# Designing a minibinder for a NusB/RsmB/TIM44 domain protein

The target is a NusB/RsmB/TIM44 domain-containing protein from Candidatus Pelagibacterales.

Target sequence: MIPKKTNSNKSPRVRVIQKLYSNLINPDDKIIYTKSQFKKFIKDVTEGTIERKDLIEETIIKHLKNDIDLDKTDKILKIIIFAAIFELLFKHNNPKKVIISEYLKTSEFFLEKTKIGYLNAILDKIGNILRKDQ

Starting binder: NPLKYLTKAQRKRMDKAEMKKLKAVLAKAEKLREAAESSDDGDDDDEEELEDVQSEIMTIIIRFLTKLERALKSQ

Predicted complex (target, then binder):
């Protein structure tokens, strides 16, 4: 069994967040993906989140209007929420609880504890809406 | 070049400890790049280690820029 390095910058979702942040601040730069067993996942989520940005924003406004103000939310927190929502909407091979848990672990690289608690509340609410118990 | 993500004004706001840490990790990345160039068969472990170091640099930059973003909002 190969141990998962959840505290490492090697985590695929940490790489997704970094690429999304780089793209946000330098949108004209080409996104480079290195060879790895997670390359397809990293590329799918990174490019999917960028491609579906308007849908994700609409989803947040529709369902989370009273829970988050995107204009007052810092860039890194928005990026984490967007990537998580992309996975909830489009990556059905992963269960809701796995996606949420992975983004909470990923957020520890970037966010202080109080923001992680807020993120948890946001992701729980939107996860229940997008991934109903059917 | 990861310094492209920081403006001159932003670099001036980085304290000495932050800049020293960033420079140390940048120097490590340069040494790994040089080692990869001298390898005959392109060792995959060297490329992976270089990417890990570059990822660490990007995390430092993101955390710094987030700190600045919040400081400007609290004015």
């Amino acid at each position: 069994m190969i141990p998962k390095k959840t505290n490492s910058n090697k985590s695929p979702r940490v790489r997704v967040i970094q690429k999304l942040y780089s793209n946000l601040i330098n949108p004209d730069d080409k996104i480079i993906y290195t060879k790895s067993q997670f390359k397809k996942f990293i590329k799918d989520v990174t490019e999917g989140t960028i491609e579906r940005k308007d849908l994700i924003e609409e989803t947040i406004i529709k369902h989370l209007k009273n829970d988050i103000d995107l204009d007052k939310t810092d860039k890194i927190l928005k990026i984490i929420i967007f990537a998580a929502i992309f996975e909830l909407l489009f990556k059905h091979n992963n269960p809701k609880k796995v996606i949420i848990s992975e983004y909470l672990k990923t957020s520890e690289f970037f966010l202080e504890k109080t923001k992680i608690g807020y993120l948890n509340a946001i992701l729980d609410k939107i996860g229940n809406i997008l991934r109903k118990d059917q | 070049n990861p310094l492209k993500y920081l403006t001159k004004a932003q670099r001036k706001r980085m304290d000495k400890a932050e800049m020293k840490k960033l420079k140390a990790v940048l120097a490590k990345a340069e040494k790994l790049r040089e080692a990869a160039e001298s390898s005959d068969d392109g060792d995959d472990d060297d490329e992976e280690e270089l990417e890990d170091v570059q990822s660490e640099i990007m995390t430092i930059i993101i955390r710094f820029l987030t700190k600045l973003e919040r400081a400007l909002k609290s004015q």

Every structure here, and every verdict on whether a mutation helps, harms or preserves binding, is computed rather than measured.

1. Is Y5L with K73R predicted to give the target a stronger partner than the starting binder? Result: Yes, a stronger partner. In the binder's N-terminal loop, L5 keeps tyrosine's contacts with target S22 and I25 but gives up N26, which now hydrogen-bonds to the backbone of binder K4. On helix 3, K73 only grazed the target, whereas R73 lies against its K72 and forms a salt bridge with its D74. Either mutation could explain the gain. This variant becomes the incumbent, the best design so far.

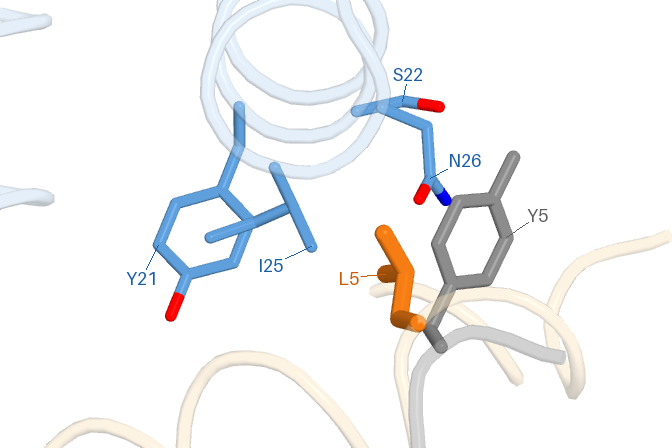
Y5L beside target Y21, S22, I25 and N26, with the old side chain gray, the new one orange and target residues blue. Dashes in these pictures mark polar contacts in a single prediction; a bond that most other predictions lack is treated as absent in the text.

2. If E30K, E51D, T59I and S74A went in, would the modelled complex be more or less stable? Result: More stable. On helix 3, I59 gives up threonine's hydrogen bond to target Q18 but stays against F109 and F110, aromatic rings that plausibly prefer a hydrocarbon neighbor. The shorter D51 preserves the salt bridge to target R15 and the hydrogen bond to T34. Binder positions 30 and 74 make no lasting contact before or after. The credit cannot be divided, and all four mutations pass into the new incumbent.

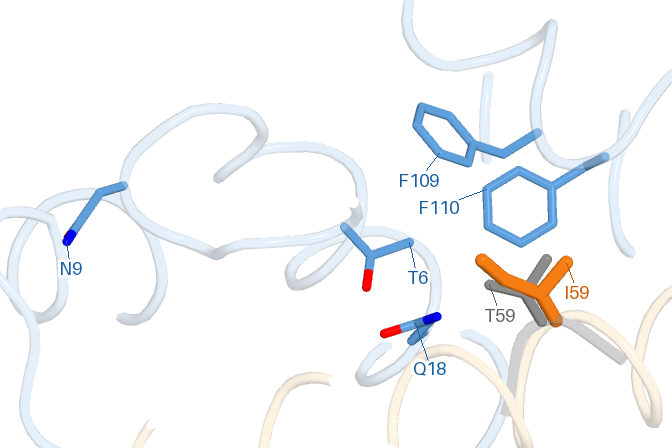
T59I beside target T6, N9, Q18, F109 and F110.

3. Does predicted binding survive S38A and D45E intact? Result: Yes, intact, at about the same level. Binder positions 38, on helix 2, and 45, on helix 3, have no steady hold on the target with either side chain. The incumbent stays.

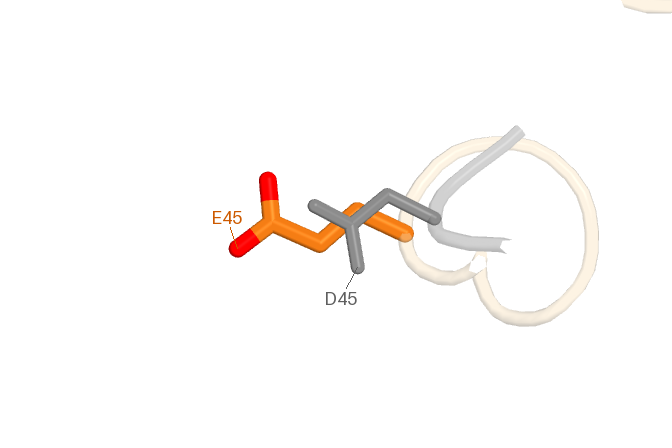
D45E, with no target residue close enough to draw.

4. True or false: D41G with E47D would boost predicted affinity. Result: False; it stays about level. The binder's loop position 41 makes no lasting contact, and shortening E47 on helix 3 forfeits only a passing touch of target K35. Neither mutation is kept.

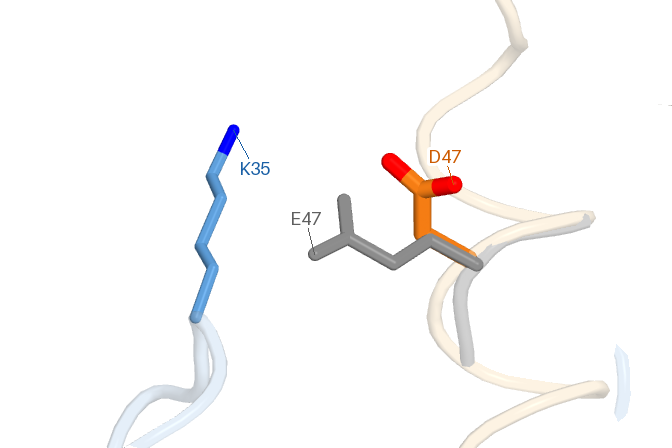
E47D beside target K35.

5. Is the M19R, D45E variant predicted to bind more tightly or more loosely than the incumbent? Result: Neither; it binds about as well. Binder position 19, on helix 2, gains a positive charge but no target partner, and position 45 again has none. The incumbent is unchanged.

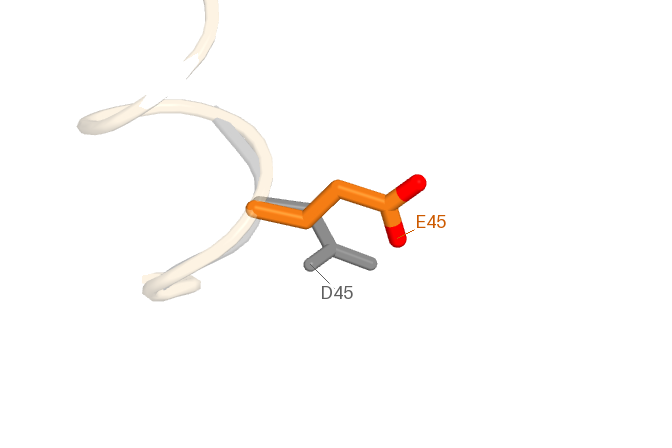
D45E, shown without target residues because none is near enough.

6. Are K4L and L5H expected to increase affinity? Result: No; a decrease is expected. Binder K4 had a salt bridge to target D29 and a backbone hydrogen bond to N26, while L5 rested on Y21, S22 and I25. Neither replacement keeps a steady contact. Removing the charge and making its neighbor more polar apparently releases this end of the loop. The variant is dropped.

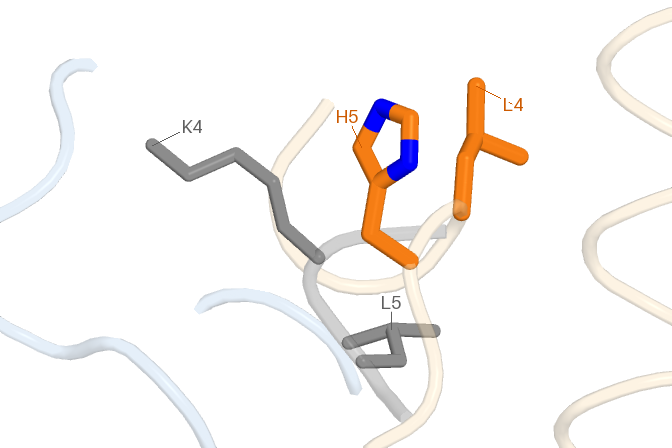
L5H and K4L, with the old binder laid onto the new pose and no target residue close enough to draw.

7. Do K4L, E69D, R70G and R73M make a stronger predicted partner for the target? Result: No, a much weaker one. The binder loses its salt bridges from K4 to target D29, from R70 to D74 and E112, and from R73 to D74. Binder D69 now pairs with target K75, and binder R63 with E112, but these evidently fall short of compensating. Glycine may also loosen helix 3. The incumbent stands.

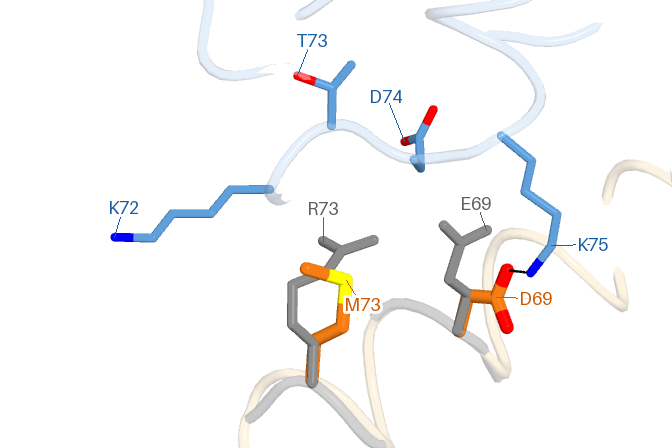
E69D and R73M beside target K72, T73, D74 and K75.

8. With M58Q, I62K, L65F and R70H, would the modelled complex be more or less stable? Result: Far less stable, and the variant cannot be placed reliably on the target. Only the old contacts can guide us. Binder I62 sat among target Q18, Y21, I76 and F110, flanked by M58 on Q18 and L65 on Y21. A lysine charge in that largely hydrophobic patch is probably costly, as is losing the binder's R70 salt bridges. Nothing is carried forward.

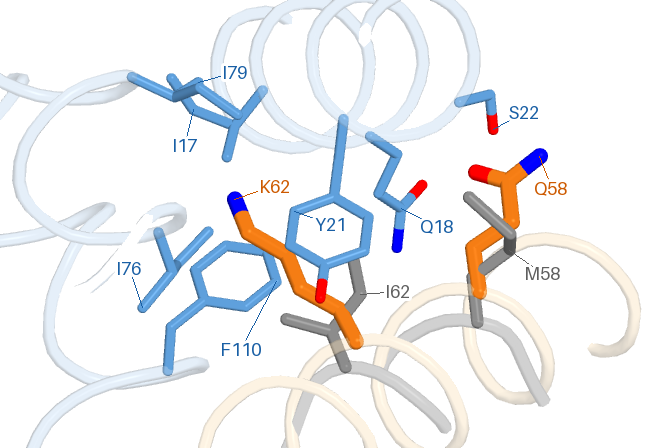
I62K and M58Q, laid onto the earlier design's pose, near target I17, Q18, Y21, S22, I76, I79 and F110.

9. Does predicted binding survive K4Y, D52S, R63E and L65E intact? Result: No, it weakens greatly, with no trustworthy pose to inspect. The mutations remove the charges that paired binder K4 with target D29 and binder D52 with R15. They also put acids where R63 hydrogen-bonded to the backbone of target E108 and F109, and where L65 covered Y21. Any of these could contribute, and all are discarded.

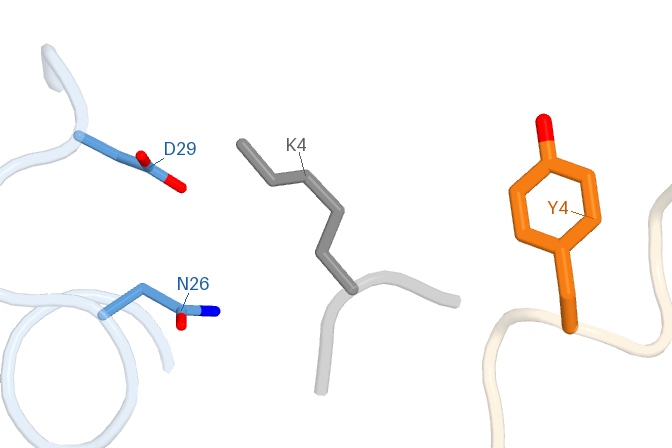
K4Y, laid onto the earlier design's pose, near target N26 and D29.

10. True or false: E48D, D51E, M58L and I59S would raise predicted affinity. Result: False; it falls sharply. Binder E51 and L58 keep their predecessors' contacts, and position 48 loses only a slight touch of target N7. S59, however, trades packing on target F109 and F110 for a hydrogen bond to Q18, and binder R63 lets go of the E108 backbone. Uncovering the aromatic rings is the likeliest cause, though it is not tested alone. The incumbent remains.

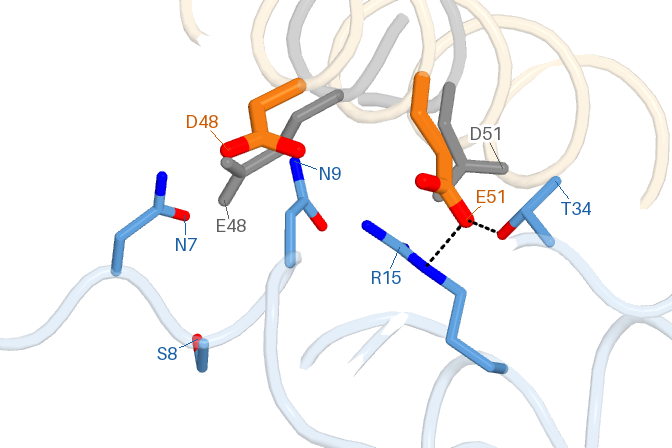
D51E and E48D beside target N7, S8, N9, R15 and T34.

11. Should we expect the K4N, D51N, R63F, L65F variant to bind more tightly or more loosely than the incumbent? Result: Far more loosely. The neutral asparagines give up the salt bridges to target D29 and R15. Binder F63 reaches target F110 but cannot donate arginine's hydrogen bonds, and F65 adds I25 to its contact with Y21. Meanwhile binder L5, I62 and T66 lose touch with target Y21, Q18 and I76 respectively. Added aromatic surface seems a poor exchange, and the variant is set aside.

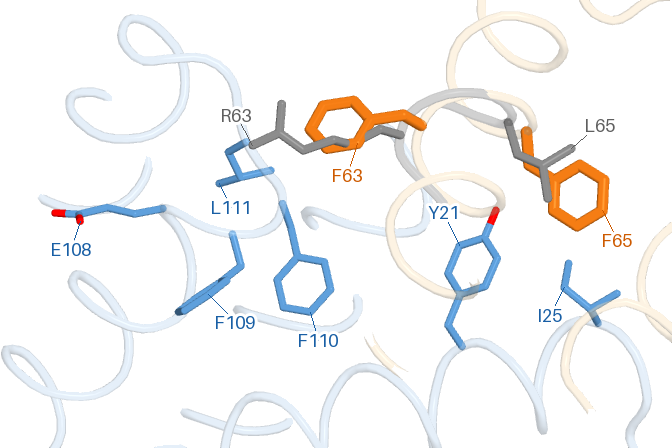
R63F and L65F beside target Y21, I25, E108, F109, F110 and L111.

12. Is L5F with E48D expected to increase affinity? Result: No; a decrease is expected. Binder F5 keeps target S22 and I25 but exchanges Y21 for N26, and binder K4 loses its backbone hydrogen bond to N26. Position 48 merely shifts a fleeting contact from target N7 to K35. The ring may fit this spot less well than leucine, which the incumbent retains.

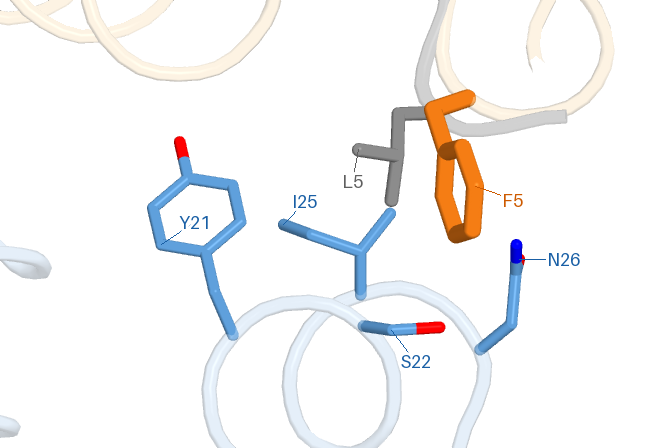
L5F beside target Y21, S22, I25 and N26.

13. Would D51S and I62L give the target a stronger partner in the prediction? Result: No, a weaker one. Binder S51 hydrogen-bonds to target R15 and T34 but has no charge for a salt bridge. L62 still meets target Q18, Y21 and F110, yet misses I76, so branching may matter even between isomers. We cannot separate the two effects, and neither mutation is kept.

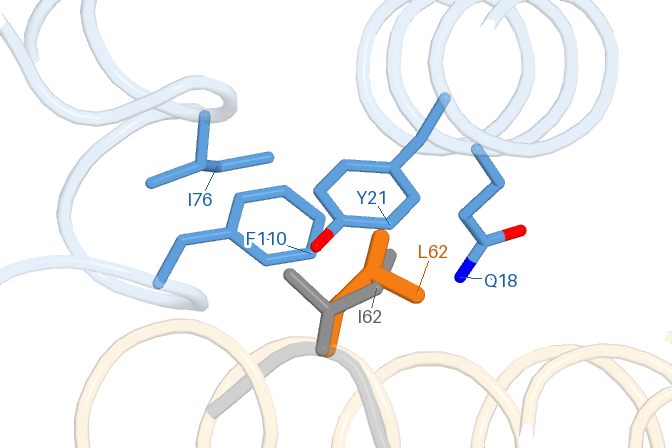
I62L beside target Q18, Y21, I76 and F110.

14. If E69Q and R70P went in, would the computed complex be more or less stable? Result: Much less stable. Binder E69 lay against target D74 and K75, hydrogen-bonding to the K75 backbone, and R70 formed salt bridges with D74 and E112. Neither new residue holds the target. This removes the like-charge pairings of binder E69 with target D74 and binder R70 with target K115, but the lost bonds and proline's tendency to break helices probably outweigh that relief. The incumbent holds.

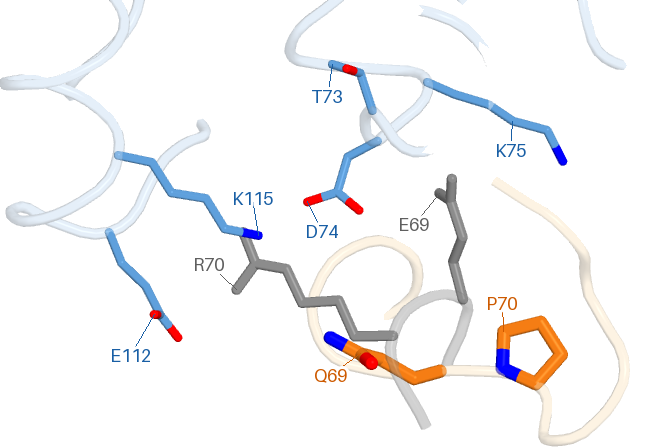
E69Q and R70P beside target T73, D74, K75, E112 and K115.

15. Does predicted binding come through L5Y and D51E intact? Result: No, it weakens. Both mutations restore starting residues. Binder E51 makes the same contacts as D51. Y5 gains a hydrogen bond to target S22 but, like phenylalanine, exchanges Y21 for N26 while binder K4 loses its bond to N26. The repeated pattern suggests that a ring here disturbs the loop. L5 and D51 stay.

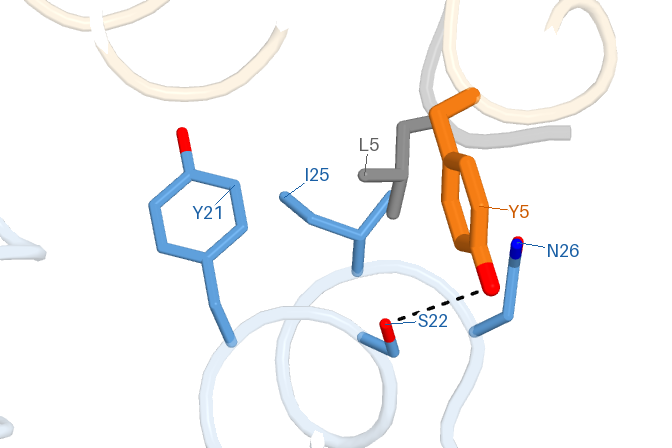
L5Y beside target Y21, S22, I25 and N26.

16. True or false: D44S, E48Y, D51A and L65D would boost predicted affinity. Result: False; it drops steeply. Binder position 44 still only skims target K35, while Y48 settles on K35, S36 and Q37, and D65 bonds to Y21 and K75. But A51 abandons target R15 and T34, and the binder's loop loses its links to N26, D29 and Y21. The new contacts apparently cannot replace the old, so the variant is rejected.

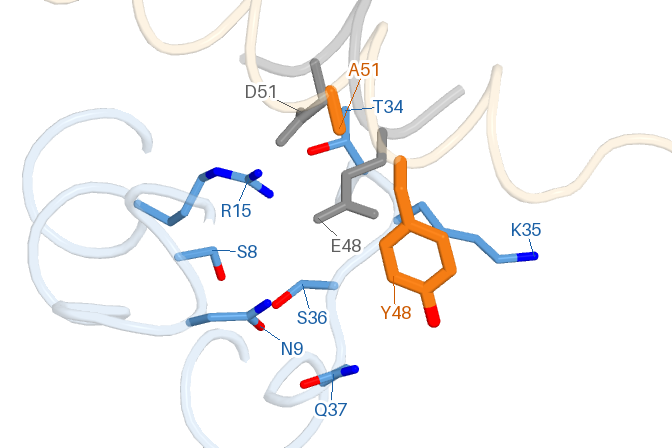
E48Y and D51A beside target S8, N9, R15, T34, K35, S36 and Q37.

17. Is the L5S, L65N variant predicted to bind more tightly or more loosely than the incumbent? Result: Much more loosely. Both binder leucines packed against target Y21. Now S5 only brushes S22, I25 and N26, N65 offers Y21 a hydrogen bond in place of packing, and binder K4 loses its bond to N26. This surface seems to prefer hydrophobic cover, and the incumbent keeps its leucines.

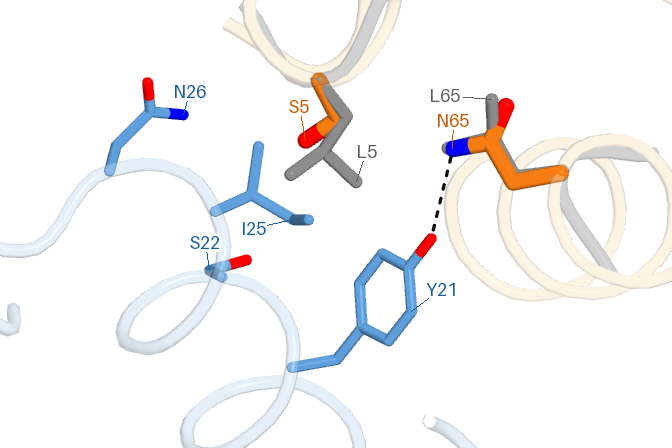
L5S and L65N beside target Y21, S22, I25 and N26.

18. Are L5Q, E48H, D51S and S55N expected to increase affinity? Result: No; a large decrease is expected. Binder Q5 leaves target Y21 and hydrogen-bonds to N26, while K4 loses its own bond there. H48 hardly meets the target. S51 gives up the salt bridge to target R15 and the contact with T34, and N55 loses serine's side-chain hydrogen bonds to R15 and Q18. The damage is probably shared, and the incumbent stays.

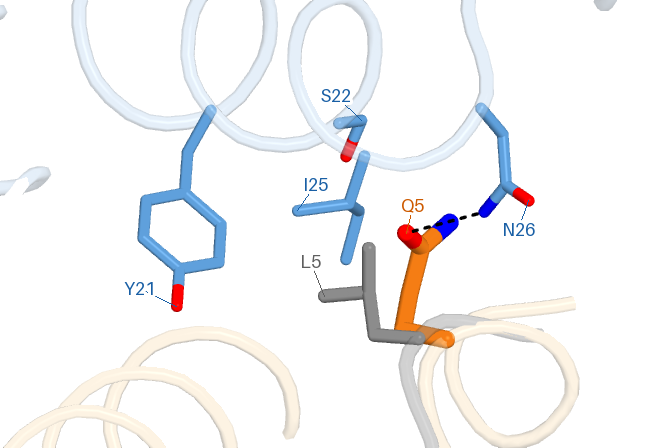
L5Q beside target Y21, S22, I25 and N26.

The best design overall is variant 2, carrying Y5L, E30K, E51D, T59I, K73R and S74A. It is predicted to bind better than the starting design, with a confidently modelled interface.

Final binder: NPLKLLTKAQRKRMDKAEMKKLKAVLAKAKKLREAAESSDDGDDDDEEELDDVQSEIMIIIIRFLTKLERALRAQ

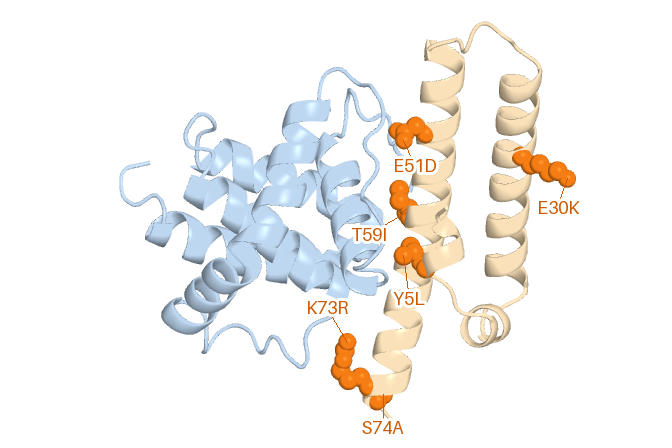
The final complex, with the target pale blue, the binder pale orange and side chains that differ from the start as orange spheres.

What does this target want from a binder? No mutation was tried alone, so each preference is an inference. The predictions favor a hydrophobic center on helix 3: I59 against target F109 and F110, I62 among Q18, Y21, I76 and F110, and L65 on Y21, with M58 alongside on Q18. In the binder's loop they favor L5 on target Y21, S22 and I25, next to a positive K4 that reaches D29.

Around that center, they favor matched polar partners. At one end, binder D51 and D52 pair with target R15, and the small S55 bonds to R15 and Q18. Further along, binder R63 and E69 bond to the target's backbone, while R70 and R73 pair with its D74, and R70 also with E112.

They disfavor rings or polar residues at binder position 5, small polar or charged residues in the hydrophobic center, loss of the paired charges, and glycine or proline at 70. The changes tried at binder positions 19, 38, 41, 45 and 47 make little predicted difference.